# Editing a minibinder against a DUF4251 domain-containing protein

The target is a DUF4251 domain-containing protein from Bacteroidota.

Target sequence: MKTKALTLIFFLQLLFVTTFAQKNAGLGTLLNKNAEFIFPQTPEKISVVLKVKPIFTEDASEEQNAKWITKSGLALYGTLGNNRSINEIWFDIPDDKFLIISGLPYHLTLNQTTVQEALVKFKKNKVKKTMPEMYGALEGGTELEVKIGNRYVTLFFDRKNLLKSASILLGFIDPAAG

Starting binder: MEISDEKIRYLKSKVRFHVFRSFVDSDDPLKMTVEKDGDKAFIKAEVGDHTILVSGENDDFILKHFDENGELIEKARL

Predicted structure:
Amino acid sequence: MKTKALTLIFFLQLLFVTTFAQKNAGLGTLLNKNAEFIFPQTPEKISVVLKVKPIFTEDASEEQNAKWITKSGLALYGTLGNNRSINEIWFDIPDDKFLIISGLPYHLTLNQTTVQEALVKFKKNKVKKTMPEMYGALEGGTELEVKIGNRYVTLFFDRKNLLKSASILLGFIDPAAG
Amino acid sequence: MEISDEKIRYLKSKVRFHVFRSFVDSDDPLKMTVEKDGDKAFIKAEVGDHTILVSGENDDFILKHFDENGELIEKARL
Repeated sequence: MKTKALTLIFFLQLLFVTTFAQKNAGLGTLLNKNAEFIFPQTPEKISVVLKVKPIFTEDASEEQNAKWITKSGLALYGTLGNNRSINEIWFDIPDDKFLIISGLPYHLTLNQTTVQEALVKFKKNKVKKTMPEMYGALEGGTELEVKIGNRYVTLFFDRKNLLKSASILLGFIDPAAG
Repeated sequence: MEISDEKIRYLKSKVRFHVFRSFVDSDDPLKMTVEKDGDKAFIKAEVGDHTILVSGENDDFILKHFDENGELIEKARL
């Protein structure tokens, strides 16, 4: 009798742990049916979908930036153009948290998608791979820059080849030039 | 050959990415200036007491991040 109860408690503990280790980004209607981030985009629509109030800042070039810190631990950063349209969007996870966050654009998963998996996923695109000289969590890591149509996608991986950050820029320079 | 406005926008994007990632918990404003001369460019960014410099030419650009004490803490080729 007590042995069966201990087995059930142990099994429930395993289920509990695995459930807390994985989250969805909650991007909802910010993605189209092909898991592409939808542009043109506004900070108001992002805020409504995420259910998070943004923090706005301006830089010296008079561009506005917005920051959303979600309950899952996912951070979004956006740069606004002249019509308050998002020109650039970043998806990031704090270094001190180990969370698997799925549901990013292109079906990417933070702390799970590897460099090799990304290279396979984007094999038909123009990809530039670099290994920046950096400190901290990205030391020994990899950067991939992928051109997809009029979008410039940048992916940052740590030294364990796990995806830590992604960004999407609209209408950018072809990085393979030169 | 002159550095294009699109290249400058790309370099500014890399600075913003570095700042957003490095200063997740900060509300300090990003102050950024850009100077260009032919195919050369120099970007200086300040966040709090930190300084980020990007410089280079001919598509060969380097980002350097200096902490509040002026010590180099990160470096990347762009």

All structures and outcomes here come from computation, not from laboratory measurement.

## 1. L30I

Problem: In the starting binder, the initial baseline, Leu30 of the first strand rests against target Asp59 and shares a backbone hydrogen bond with target Ala60. What does isoleucine do here?

Solution: Predicted binding is essentially unchanged, so the baseline stays. Ile30 bonds to the backbone of target Glu58 instead, while binder Arg21 and Lys75 lose contacts. Backbone pairing probably accommodates either of these similar side chains.

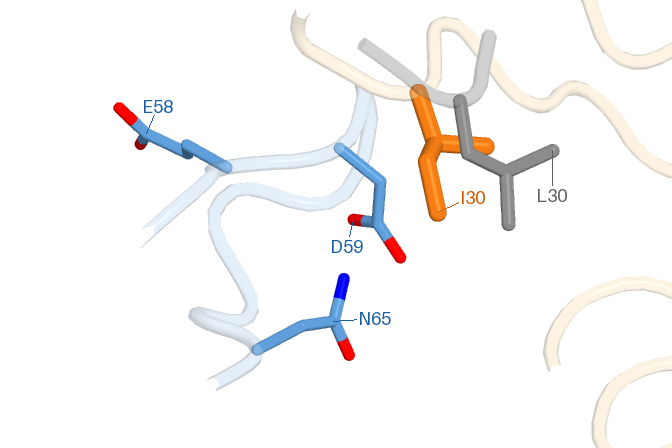
L30I near target Glu58, Asp59 and Asn65, with the old side chain gray, the new one orange and target residues blue. Each close-up shows one of several predicted models, with close polar atoms joined by dashes; some don't hold up in repeat predictions, and the text doesn't count them.

## 2. V24I

Problem: Binder Val24, in a loop, hydrogen-bonds through its backbone to target Lys67. Does an extra carbon matter?

Solution: The predicted effect is neutral, and valine remains. Ile24 keeps the bond and reaches target Ala75 and Pro94. Meanwhile binder Phe20 leaves target Asn65, and binder Lys75 loses its salt bridge to target Glu133, possibly cancelling the gain.

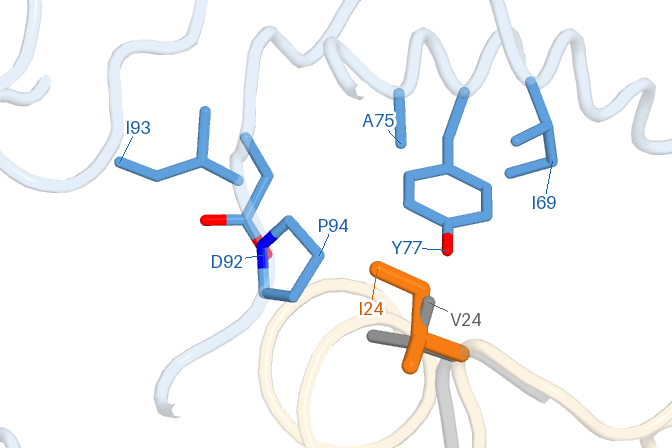
V24I with target Ile69, Ala75, Tyr77 and Pro94.

## 3. H18Y

Problem: His18, on the binder's first helix, only grazes target Met134. How does tyrosine compare?

Solution: This variant is predicted to bind more tightly and becomes the baseline. Tyr18 lies against target Tyr135. The larger ring likely supplies aromatic packing that histidine could not reach, outweighing the lost salt bridge between binder Lys75 and target Glu133.

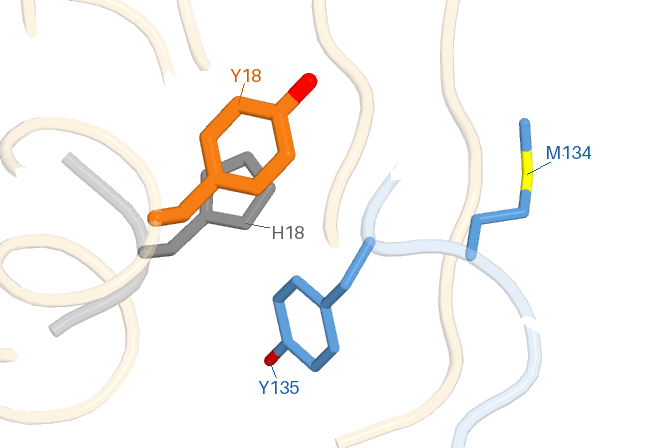
H18Y beside target Met134 and Tyr135.

## 4. V24I

Problem: With H18Y in place, binder Val24 touches target Pro94 and retains its backbone bond to target Lys67. What does isoleucine do in this setting?

Solution: Predicted binding is stronger, and V24I joins the baseline. Ile24 preserves the bond and settles against target Ile69 and Tyr77, while binder Arg77 gains contact with target Glu133. The same edit now finds different hydrophobic partners, which may explain why its effect depends on the background.

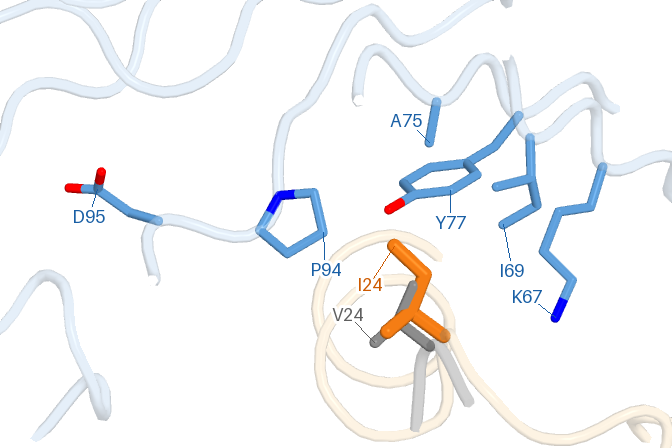
V24I with target Lys67, Ile69, Tyr77 and Pro94.

## 5. F20Q

Problem: Phe20, on the binder's first helix, sits against target Asn65, Tyr77 and Trp90. What follows from substituting glutamine?

Solution: The predicted effect is strongly negative, and the edit is dropped. Gln20 retains only target Tyr77, the binder shifts, and its Ile24 loses target Lys67 and Ile69. A flexible, polar amide is probably a poor substitute for a ring on this aromatic surface.

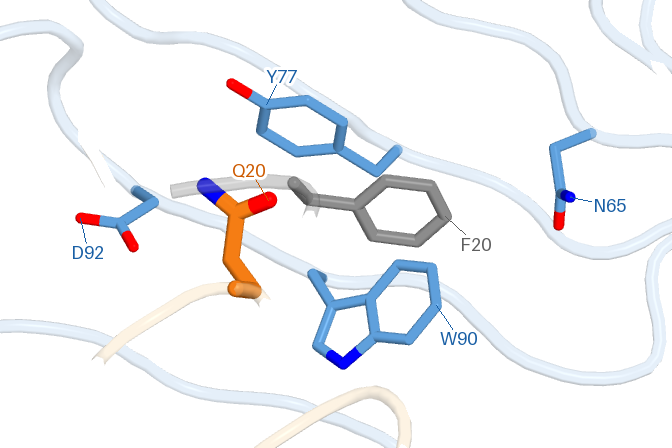
F20Q near target Asn65, Tyr77 and Trp90.

## 6. F20P

Problem: What if binder Phe20, with the same contacts to target Asn65, Tyr77 and Trp90, becomes proline?

Solution: The variant is predicted to bind more weakly, so phenylalanine stays. Pro20 makes no lasting target contact, the binder repositions, and its Phe17 loses target Leu138 and Ser165. Removing the ring is the likely cause, and proline may also strain the helix.

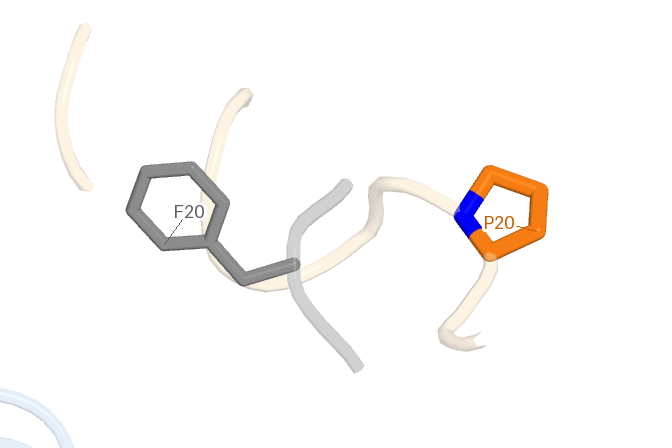
F20P with the old binder overlaid on the new pose, and no target residue near enough to draw.

## 7. A76I

Problem: Ala76, on the binder's fifth strand, lightly brushes target Glu133, Met134 and Tyr135. How does the bulkier isoleucine fare?

Solution: The edit is expected to hurt and is not kept. Ile76 does make contact with target Met134, so the contacts alone do not explain the result. Space here may be limited.

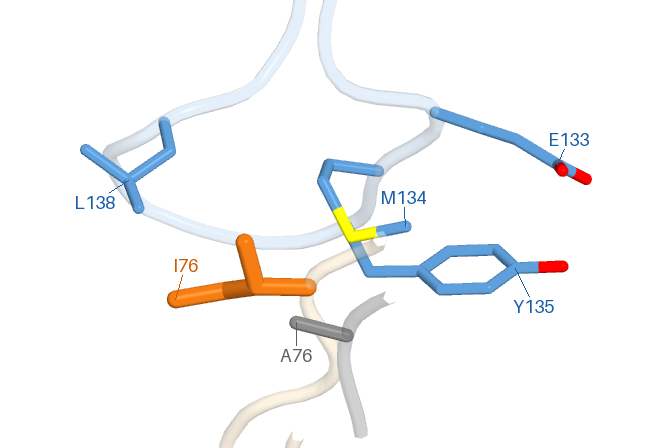
A76I near target Glu133, Met134, Tyr135 and Leu138.

## 8. L30K

Problem: Binder Leu30 now only skims target Thr57, Asp59 and Asn65. What does a positively charged lysine do?

Solution: Predicted binding is much weaker, and leucine remains. Lys30 lies near target Glu58 and Asp59 without forming a salt bridge, and binder Phe20, Ile24 and Arg77 each lose packing. Since isoleucine was tolerated, a hydrophobic residue here may help seat the binder.

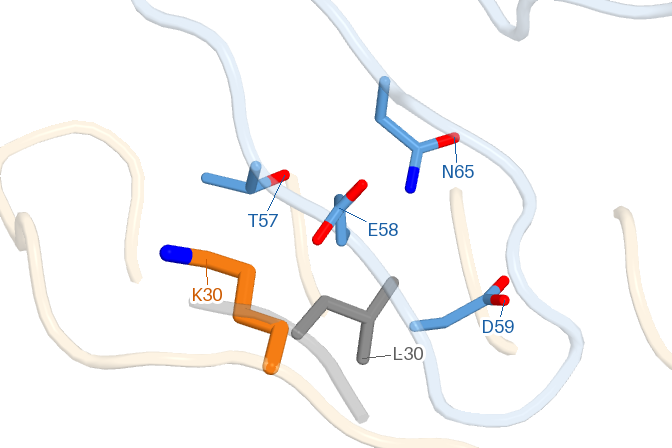
L30K with target Thr57, Glu58, Asp59 and Asn65.

## 9. F20L

Problem: Leucine is hydrophobic but has no ring. What happens when it replaces binder Phe20 against target Asn65, Tyr77 and Trp90?

Solution: This variant is predicted to bind far more weakly, leaving the baseline as it is. Leu20 still meets target Tyr77 and Trp90 but not Asn65, and binder Arg77 parts from target Glu133. Hydrophobicity alone seems insufficient; the ring's broad, flat shape probably matters.

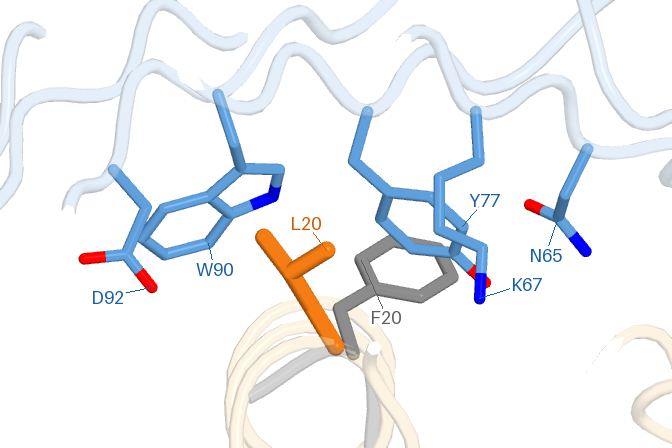
F20L near target Asn65, Lys67, Tyr77 and Trp90.

## 10. A76M

Problem: Binder Ala76 has only glancing contact with target Glu133, Met134 and Tyr135. What is the effect of a long, flexible methionine?

Solution: The predicted effect is negative, so alanine stays. Met76 reaches target Met134, but binder Phe20 loses target Trp90 and binder Ile24 loses target Tyr77. Together with A76I, this suggests that added bulk fits poorly, whether branched or not.

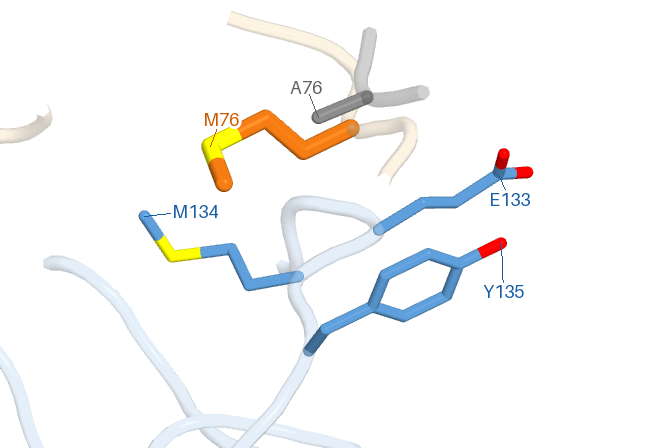
A76M beside target Glu133, Met134 and Tyr135.

## 11. Y10I

Problem: Tyr10, on the binder's first helix, initially hydrogen-bonds to target Glu145, but in the current baseline it scarcely meets target Glu143 and Glu145. What does isoleucine change?

Solution: Predicted binding is much stronger, and Y10I enters the baseline. Ile10 itself only grazes target Glu145 and Leu169. The gains lie along the helix: binder Glu6 meets target Tyr152, binder Ser13 hydrogen-bonds to target Trp90, and binder Lys14 rests on target Phe156, although binder Phe20 loses Trp90. A smaller side chain may let this stretch of helix settle more snugly.

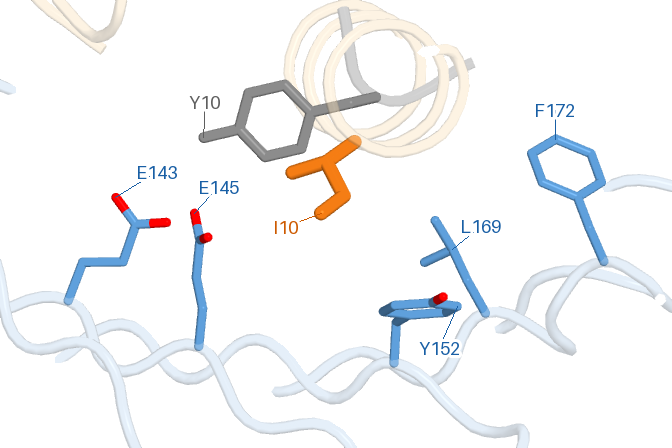
Y10I with target Glu143, Glu145, Tyr152 and Leu169.

## 12. L78E

Problem: Leu78, at the binder's C-terminus, leans on target Met134. How does glutamate compare?

Solution: The edit is expected to hurt considerably and is discarded. Glu78 touches target Pro132 but brings negative charge close to target Glu143 and Glu145. Binder Ser13, Lys14 and Arg16 also lose interactions with target Trp90, Phe156 and Glu88, respectively. Repulsion from the acidic patch is the likely cause.

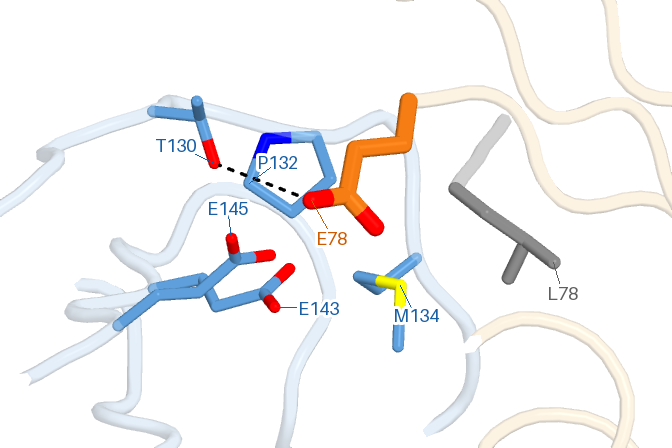
L78E near target Pro132, Met134, Glu143 and Glu145.

## 13. L78W

Problem: What if binder Leu78, against target Met134, becomes tryptophan instead?

Solution: Little change in binding is predicted, and leucine is retained. Trp78 only brushes target Pro132 and Met134. Binder Lys31 loses target Ala60, and binder Arg77 loses its salt bridge to target Glu133. The chain end apparently tolerates a large uncharged residue without benefiting from it.

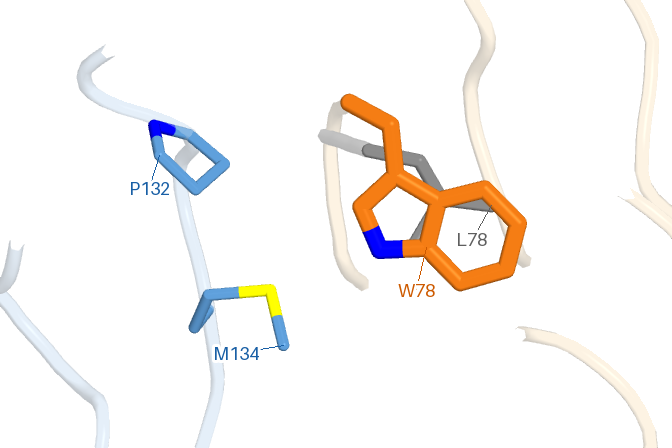
L78W beside target Pro132 and Met134.

## 14. F20T

Problem: Binder Phe20 now contacts target Asn65, Lys67 and Tyr77. What does threonine do in its place?

Solution: Predicted binding is far weaker, and the baseline holds. Thr20 touches target Tyr77 and Trp90 but not Asn65 or Lys67. Contacts rearrange along the helix, with binder Ser13 losing target Trp90 and binder Lys14 losing target Phe156. Threonine is probably too small to cover the ring's footprint.

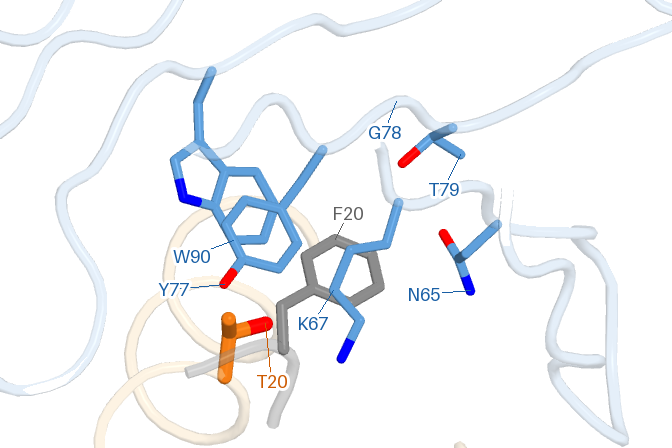
F20T with target Asn65, Lys67, Tyr77 and Trp90.

## 15. K14R

Problem: Lys14, on the binder's first helix, forms salt bridges with target Glu143 and Glu145 and lies against target Phe156. How does arginine, with the same charge, fare?

Solution: The predicted effect is negative, so lysine stays. Arg14 keeps those partners, but binder Ser13 loses its bond to target Trp90, binder Arg16 its bridge to target Glu88, and binder Leu78 its contact with target Met134. The larger charged group may nudge its neighbours out of position.

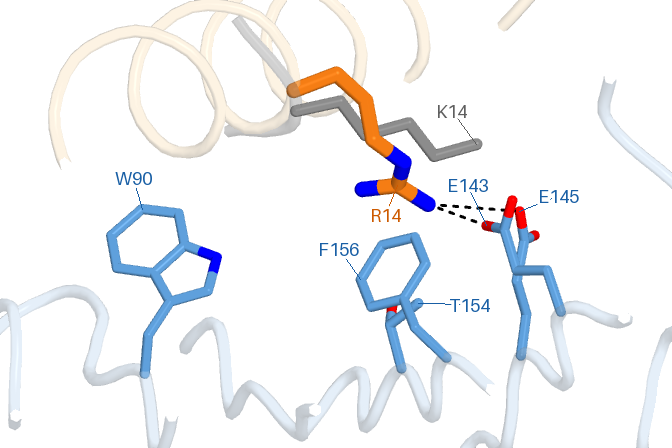
K14R near target Trp90, Glu143, Glu145 and Phe156.

## The resulting design

The best design carries Y10I+H18Y+V24I and is predicted to bind much more tightly than the starting binder, with a confidently modelled interface.

Final binder: MEISDEKIRILKSKVRFYVFRSFIDSDDPLKMTVEKDGDKAFIKAEVGDHTILVSGENDDFILKHFDENGELIEKARL

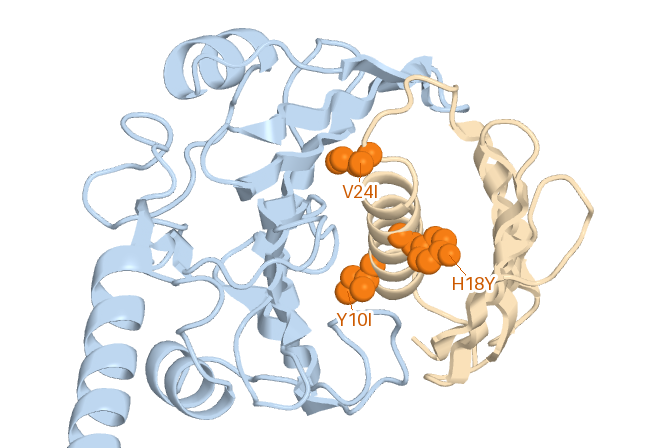
The final complex, with the target pale blue, the binder pale orange and the Y10I+H18Y+V24I side chains as orange spheres.

## What the target wants

The predictions favor a helix that lays aromatic rings on the target's sheet. Binder Phe17 covers target Tyr77, Trp90 and Phe156, and binder Phe20 lies alongside, where every replacement tried weakens predicted binding. Basic residues surround this core: binder Lys14 pairs with target Glu143 and Glu145, binder Arg16 with target Asp59, Glu63 and Glu88, and binder Arg21 with target Asp92 and Asp96. Backbone hydrogen bonds tie the following loop to target Lys67, and binder Leu30 to target Glu58 and Ala60.

On the binder, the predictions prefer isoleucine to tyrosine at position 10, tyrosine at 18 to reach target Tyr135, and, with that tyrosine present, isoleucine at 24. They also favor an aliphatic residue at 30, a small one at 76 and a hydrophobic one at 78. They argue against removing the ring at 20, lysine at 30, arginine at 14, extra bulk at 76, and an acidic side chain at 78 near the target's glutamates.